Mutating a minibinder against lipid A 3-O-deacylase

The target is lipid A 3-O-deacylase (PagL) from Jannaschia helgolandensis: MLRISSRPGRLSGFRPLAIAVSAILALSNAAPAQELAFSLGVRETDGNRDAELYVRRMEDERALGLSLVYGAAITDAGAVWAGVGLAGRIETSSGWFVGGSFMPGAYSRGDGPDLGHTLQFRTDVEAGIQLGSSSQISIGLDHTSNGGLGDSNPGSNSIFLRYSVGLR

The starting design is a minibinder of 82 residues: LSAKGIIEIFLSILETPLAETDDPQEKKALQMMANATRELIEIVEEADDEKDEETSKKMMAAMKKAHPLFAAEFKKAAEEDQ

Structure prediction before any mutation:
Amino acid sequence: MLRISSRPGRLSGFRPLAIAVSAILALSNAAPAQELAFSLGVRETDGNRDAELYVRRMEDERALGLSLVYGAAITDAGAVWAGVGLAGRIETSSGWFVGGSFMPGAYSRGDGPDLGHTLQFRTDVEAGIQLGSSSQISIGLDHTSNGGLGDSNPGSNSIFLRYSVGLR
Amino acid sequence: LSAKGIIEIFLSILETPLAETDDPQEKKALQMMANATRELIEIVEEADDEKDEETSKKMMAAMKKAHPLFAAEFKKAAEEDQ
């Protein structure tokens, strides 16, 4: 017996991510943008590990060495996150850098872990090198937390690889 | 969406600049990242269950292995800044 399910749960996870990715790509095509970053991470929550793809756009520096960033991520369990925030970066003349970001965002679990609240704050740190043209590679760690807004706050951590391209 | 699919998307993003670069430092760095990415693909391809404990440990170990390789390159660049 073949049953075609119309349950919103599976389709809901893809629609918010598709909208967020489309918006990020549309903004990249329409507005001046400093950088697009693509990250591959392994995200751990309570011993469970998922592969994660994360796309982030960083704008020109606004003030105090900080730039507006926005991004969206999806895991192989269908969990999605999208958010906006601030990032800073310190570079040397030899081309290596360290950076960090803090981004409030919204989480939808899909088949992934319950993180205790829809609101999730993503903090990352990275170290990387400028490549000879307008790109960078980096490695980093990130942590997500609901900030205590839920009855529980398991949090999650990722180790990631990142490739970034300047949009000059 | 699968783990292999996600990892393959990231590898494909790296492959174009890797093929186009003339800069030996850029090539080395991109190759290191692509190699780490390919190792993750191999781990997932060999698994019966991508989420079992053995496969998850192998993936985490591969990611942890990539971090010190890049950290060594960053430290080298910092010393050249002196």
């Amino acid at each position: 017996m073949l049953r075609i399910s119309s349950r919103p749960g599976r389709l809901s996870g893809f629609r918010p991510l598709a909208i967020a990715v489309s918006a990020i790509l549309a903004l990249s095509n329409a507005a001046p943008a400093q950088e697009l970053a693509f990250s591959l991470g392994v995200r751990e929550t309570d011993g469970n590990r998922d592969a994660e793809l994360y796309v982030r756009r960083m704008e020109d520096e606004r003030a105090l060495g900080l730039s507006l960033v926005y991004g969206a991520a999806i895991t192989d369990a269908g969990a999605v996150w999208a958010g906006v925030g601030l990032a800073g970066r310190i570079e040397t003349s030899s081309g290596w850098f360290v950076g960090g970001s803090f981004m409030p965002g919204a989480y939808s679990r899909g088949d992934g872990p319950d993180l205790g609240h829809t609101l999730q704050f993503r903090t990352d740190v990275e170290a990387g090198i400028q490549l000879g043209s307008s790109s960078q590679i980096s490695i980093g760690l990130d942590h997500t937390s609901n900030g205590g807004l839920g009855d529980s706050n398991p949090g999650s951590n990722s180790i990631f690889l990142r490739y970034s391209v300047g949009l000059r | 969406l699968s783990a292999k699919g996600i990892i393959e998307i990231f590898l494909s993003i790296l492959e174009t600049p890797l093929a186009e670069t003339d800069d030996p430092q850029e090539k080395k760095a991109l190759q290191m990242m692509a190699n780490a990415t390919r190792e993750l693909i191999e781990i997932v391809e060999e698994a019966d269950d991508e989420k079992d404990e053995e496969t998850s440990k192998k993936m985490m170990a591969a990611m942890k292995k990539a971090h010190p390789l890049f950290a060594a390159e960053f430290k080298k660049a910092a010393e050249e800044d002196q």

The binder lays three helices across the target's β-strands. The middle of the site is largely hydrophobic, formed by target Phe38, Leu40, Val42, Ile137, Ile159, Leu161 and Tyr163. Target Arg49, Asp50 and Asp76 make one edge charged, while target Leu131 and Ser135 lie along another. All structures and outcomes here are computed predictions, untested by experiment. Each variant is made from the best design so far and compared with it.

The first variant is P17A, at a proline in the binder's first helix that rests on target Tyr163. Predicted binding is weaker. Alanine still touches the tyrosine, but binder Ala29 loses contact with target Ile137, so the proline may help position the neighbouring helix.

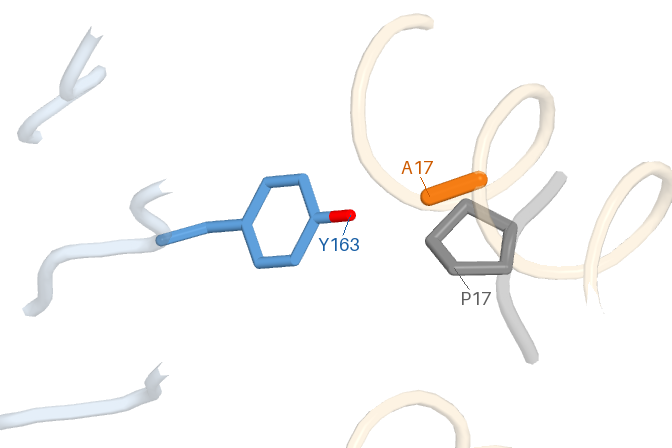
P17A beside target Tyr163, with the old side chain gray, the new one orange and target residues blue. The close-ups each come from a single predicted structure, whose polar contacts are dashed; some don't hold up in repeat predictions, and the text doesn't count them.

F10S/E26T changes binder Phe10, which lies against target Phe38, Ser39, Leu40 and Leu161, and Glu26 in the second helix, which touches target Leu131 and hydrogen-bonds to Ser135. The result is a large predicted loss, and the binder has no reliable placement. Removing a ring from the hydrophobic centre is a plausible cause, though either mutation could be responsible.

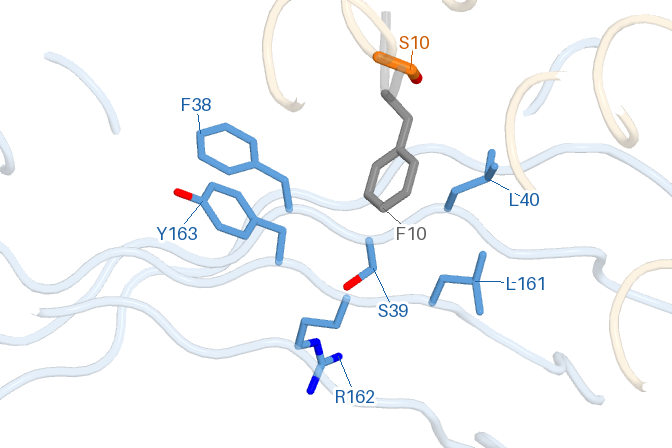
F10S, overlaid on the earlier pose, among target Phe38, Leu40 and Leu161.

In I13D/L14S, both mutations fall in the first helix, where Ile13 contacts target Phe38 and Tyr163, and Leu14 shares that tyrosine. This variant is far less likely to bind, by the model. No dependable complex emerges, perhaps because a charge and a small polar group are poor partners for aromatic rings.

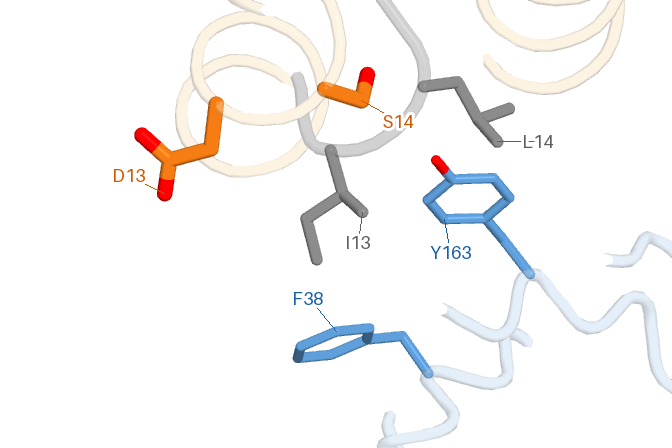
I13D/L14S, overlaid on the earlier pose, near target Phe38 and Tyr163.

P17I/M63F replaces the proline on target Tyr163 along with Met63, which reaches from the binder's third helix to target Val42, Ile159, Phe160 and Leu161. Predicted affinity falls sharply. The binder's position is too uncertain to read contacts from, but keeping both side chains hydrophobic is evidently not enough.

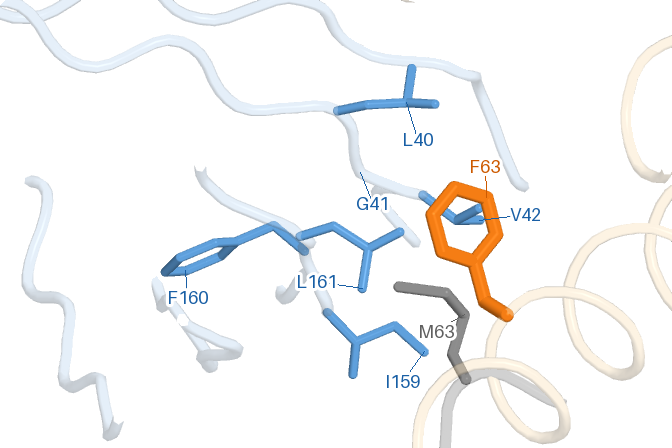
M63F with target Val42, Ile159, Phe160 and Leu161.

I6W/I9W puts tryptophans into the first helix. Binder Ile6 sits among target Ala51, Glu52, Leu53, Thr75 and Asp76, and binder Ile9 meets the same leucine. The pair underperforms badly in silico and finds no convincing pose. Two such bulky rings on adjacent turns may be more than this patch can accommodate.

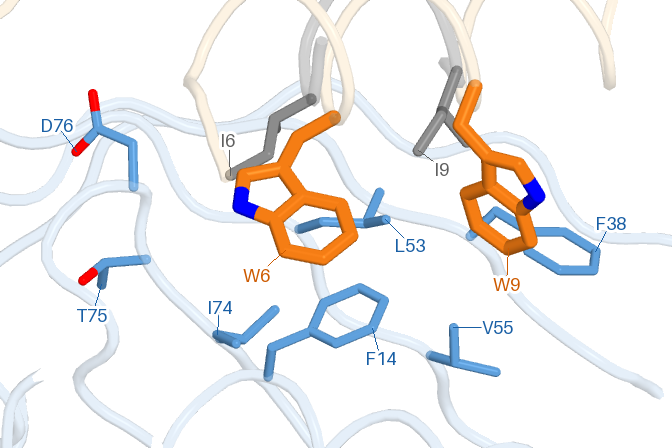
I6W/I9W around target Leu53, Thr75 and Asp76.

A3K/M63V alters binder Ala3, next to target Asp76, and Met63, over target Val42 and Ile159 through Leu161. Predicted affinity falls. The lysine forms a salt bridge with target Asp76, but binder Lys51 loses its own bridges to target Asp50 and Asp76, suggesting that the lysines compete. The shorter valine reaches only target Ile159, which may add to the cost.

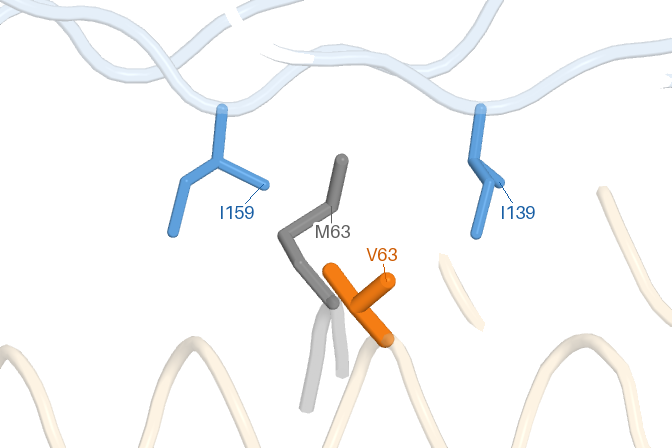
M63V near target Ile139 and Ile159.

F10W/L30Y enlarges binder Phe10, on the patch around target Phe38 and Leu40, and Leu30 in the second helix, which touches target Leu131 and Tyr163. Predicted binding is much weaker. The binder adopts a different pose, with the tryptophan toward target Gly41 and Ile159 and the tyrosine far from its old site, by target Val42, Asp50 and Ala51. The original arrangement may lack room for both rings.

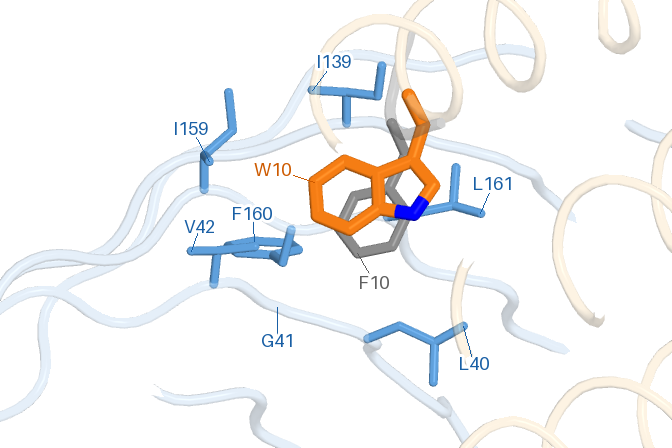
F10W with target Leu40, Gly41, Ile159 and Leu161.

F10W alone changes just the ring lying on target Phe38, Ser39, Leu40 and Leu161. It gives a predicted loss. Tryptophan keeps those neighbours and adds target Arg162 and Tyr163, but binder Leu30, Met33 and Met60 give up contacts. A larger residue can touch more of the target while apparently unsettling the fit around it.

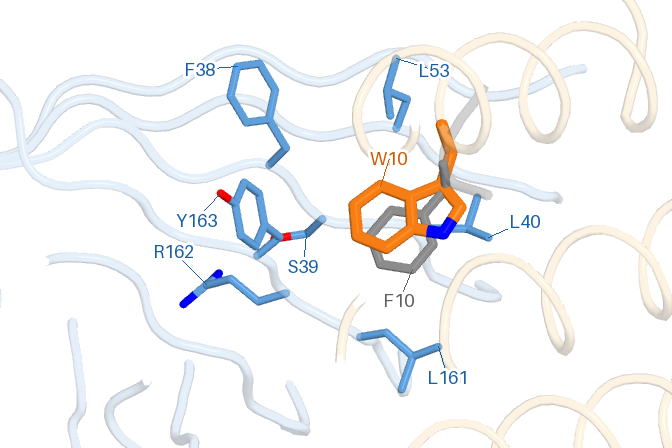
F10W against target Phe38, Leu40, Arg162 and Tyr163.

I13F/M63F substitutes phenylalanine for binder Ile13, on target Phe38 and Tyr163, and for Met63, on the surface around target Val42 and Ile159. By the model, binding becomes much less likely. Binder Phe13 trades target Tyr163 for Leu53, while binder Phe63 extends to target Leu40 and Gly41. Leaving the tyrosine may matter, but the contacts do not explain so large a drop.

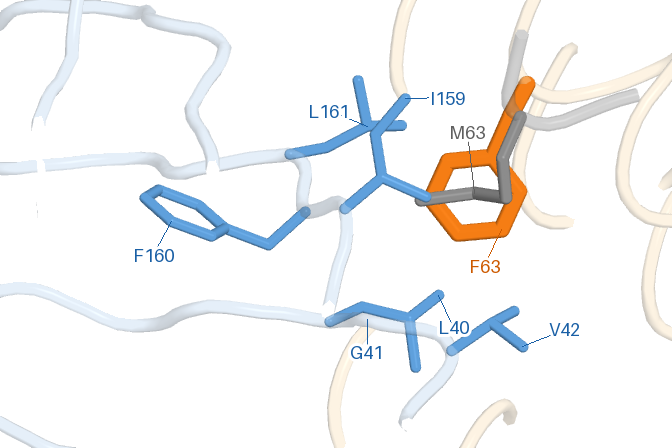
M63F beside target Leu40, Gly41, Val42 and Ile159.

F10Y/L30R adds a hydroxyl to the binder ring on target Phe38 and Leu40, and puts a charge in place of the leucine on target Leu131 and Tyr163. The variant underperforms in silico. The tyrosine hydrogen-bonds to the backbone of target Phe38 and Tyr163, while the arginine retains only target Tyr163. A charge in hydrophobic surroundings could outweigh the new bonds.

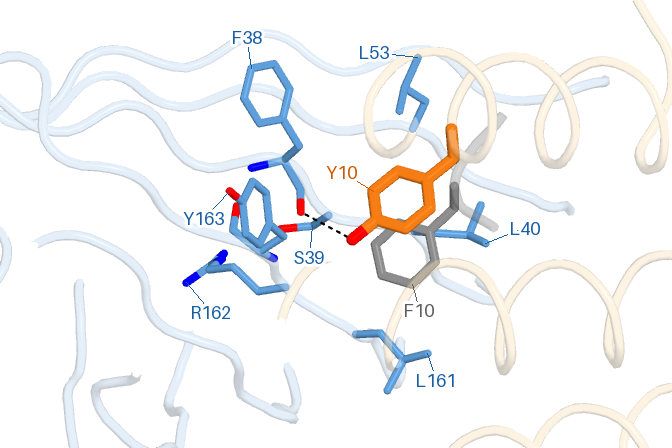
F10Y among target Phe38, Leu40, Leu53 and Tyr163.

I6Y/S56F changes binder Ile6, between target Leu53 and Asp76, and Ser56 in the third helix, against target Arg49. Predicted affinity is essentially unchanged. The tyrosine bonds to the backbone of target Thr75, and the phenylalanine spreads onto target Val42 and Glu44. Packing lost by binder Leu1, Ala3 and Met60 may offset these additions, and the mutations are not kept.

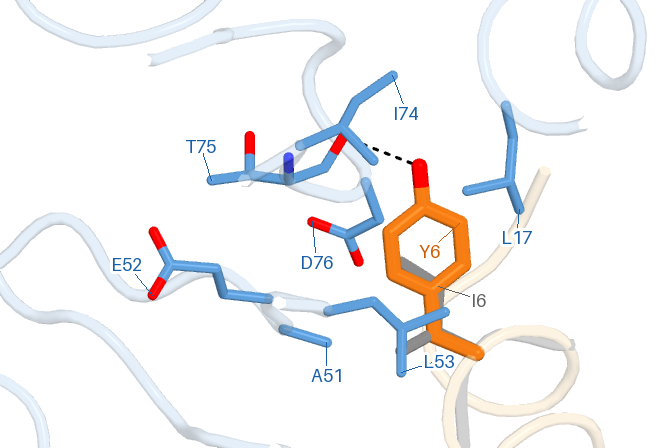
I6Y with target Leu53, Ile74, Thr75 and Asp76.

M60E/D81V acts on the third helix, where Met60 covers target Val42, Arg49 and Ile159, and Asp81 bonds to target Ser93 and touches Ser94. Predicted binding stays about level. The glutamate only grazes target Ile159 and the valine has no lasting partner, so the old contacts may contribute little. The starting design remains the best design so far.

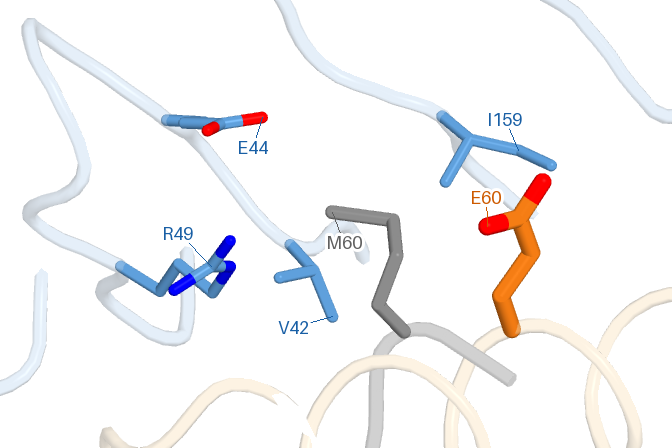
M60E near target Val42, Arg49 and Ile159.

E26R reverses the charge of the binder glutamate that lies on target Leu131 and bonds to Ser135. Predicted affinity drops steeply, leaving no trustworthy pose. Arginine is longer and its side chain cannot accept a hydrogen bond as glutamate does, so an anchor at this edge may be lost.

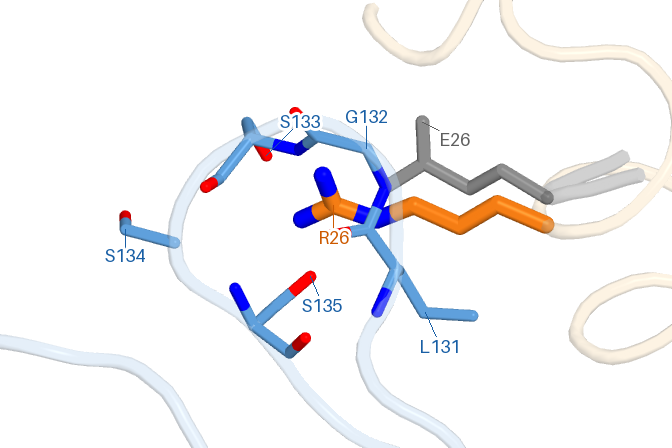
E26R, overlaid on the earlier pose, beside target Leu131 through Ser135.

M60F/M63F replaces both binder methionines that share target Val42 and Ile159. This is a predicted loss. The rings retain the old partners, and binder Phe63 adds target Leu40 and Gly41, so the contacts offer no clear explanation. Flexible methionine may follow this surface better than a rigid ring.

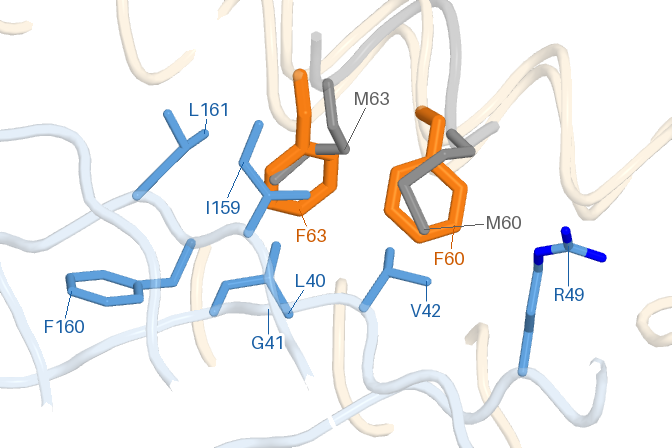
M60F/M63F over target Val42, Arg49, Ile159 and Leu161.

F10Y/K57D changes binder Phe10, on target Phe38, Ser39, Leu40 and Leu161, together with Lys57, a third-helix residue with no persistent target contact. Predicted binding is stronger, and both mutations are carried forward. The tyrosine hydrogen-bonds to the backbone of target Phe38, Leu161 and Tyr163, and the aspartate forms a salt bridge with target Arg49. Either could supply the gain. Since F10Y also appears in the unsuccessful F10Y/L30R, the accompanying mutation seems to matter.

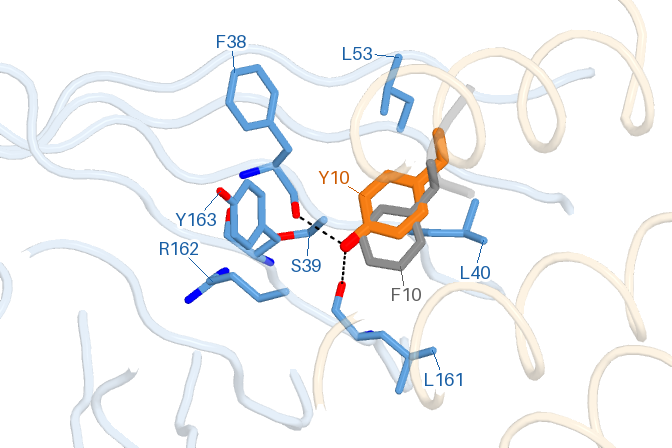
F10Y beside target Phe38, Leu161 and Tyr163.

P17F/A77L enlarges binder Pro17, on target Tyr163, and Ala77 in the third helix, which now just brushes target Ile129. The variant falls far short of the best design so far in silico. The phenylalanine meets target Phe38, Tyr163 and Val165, while the leucine scarcely reaches target Trp96. Binder Tyr10 loses its bond to the backbone of target Tyr163, hinting that the new ring disturbs that region.

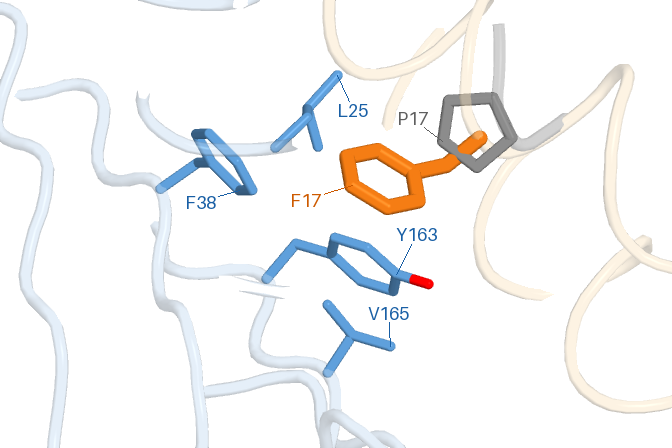
P17F with target Phe38, Tyr163 and Val165.

A29L lengthens a second-helix alanine that contacts target Leu131 and Ile137 in the best design so far. It brings a large predicted gain and is kept. The leucine rests on target Leu131, while neighbouring binder Leu30 picks up target Ile137. The contact changes are modest for such an effect, but the larger side chain plausibly fills this hydrophobic edge more completely.

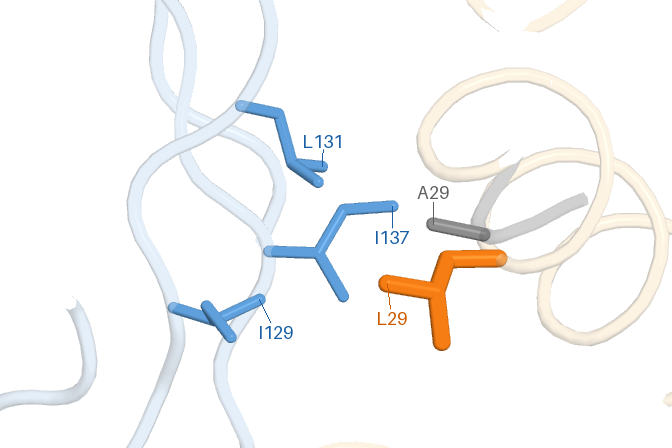
A29L near target Ile129, Leu131 and Ile137.

I7F/D81N changes Ile7 in the binder's first helix, on target Leu40 and Ala51, and binder Asp81, now only loosely touching target Ser93 and Ser94. Predicted affinity rises, and both mutations stay. The phenylalanine keeps the same partners, and the asparagine hydrogen-bonds to the backbone of target Ser94, although binder Tyr10 loses its bond to target Leu161. Broader hydrophobic cover, the new bond or both may account for the gain.

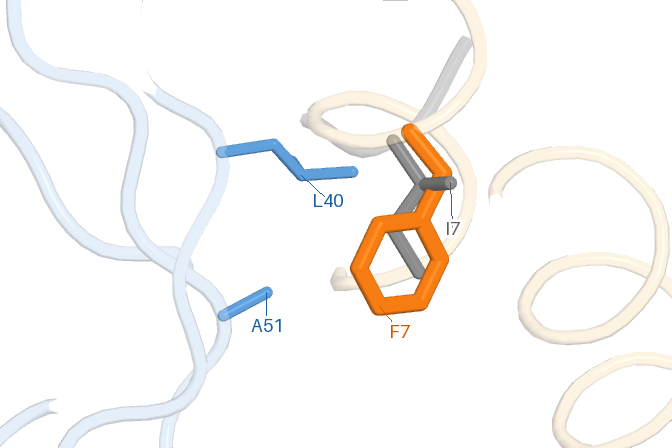
I7F against target Leu40 and Ala51.

The best design overall carries I7F/F10Y/A29L/K57D/D81N. Its interface is modelled with confidence, and its predicted binding is far stronger than that of the starting design.

Its sequence is: LSAKGIFEIYLSILETPLAETDDPQEKKLLQMMANATRELIEIVEEADDEKDEETSDKMMAAMKKAHPLFAAEFKKAAEENQ

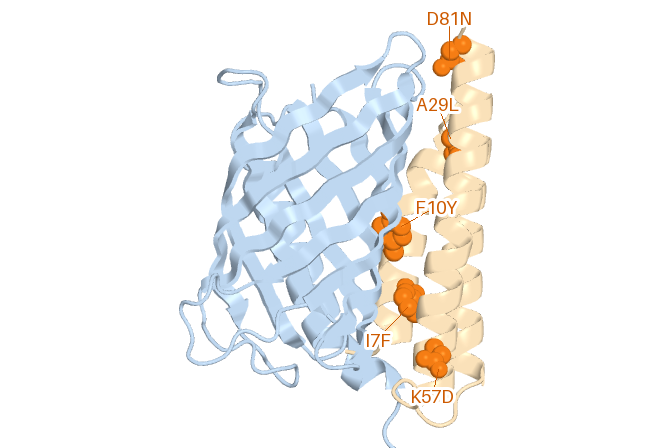
The final complex, with the target pale blue, the binder pale orange and the mutated side chains as orange spheres.

The predictions favor a binder that covers the target's hydrophobic strands with closely fitting side chains. In the first helix, that means Phe7 on target Leu40 and Ala51, Tyr10 within hydrogen-bonding reach of the target backbone, and binder Ile13, Leu14 and Pro17 around target Phe38 and Tyr163. In the second, Leu29 on target Leu131 is the clearest single gain, alongside a hydrophobic Leu30. In the third, flexible Met63 is preferred over target Val42 and Ile159, though its replacements are all tested in pairs. At the edges, the favored design matches binder Glu26 with target Ser135, binder Asp57 with target Arg49, and binder Asn81 with target Ser94. Support for the new residues at binder positions 7, 10, 57 and 81 also comes only from paired mutations.

The predictions disfavor arginine at binder position 26, tryptophan at 10 and alanine at 17, as well as combinations that put small polar or charged residues in the first helix's hydrophobic face or crowd it with tryptophans. Extra bulk is favored only at particular spots, and touching more of the target does not by itself raise predicted affinity.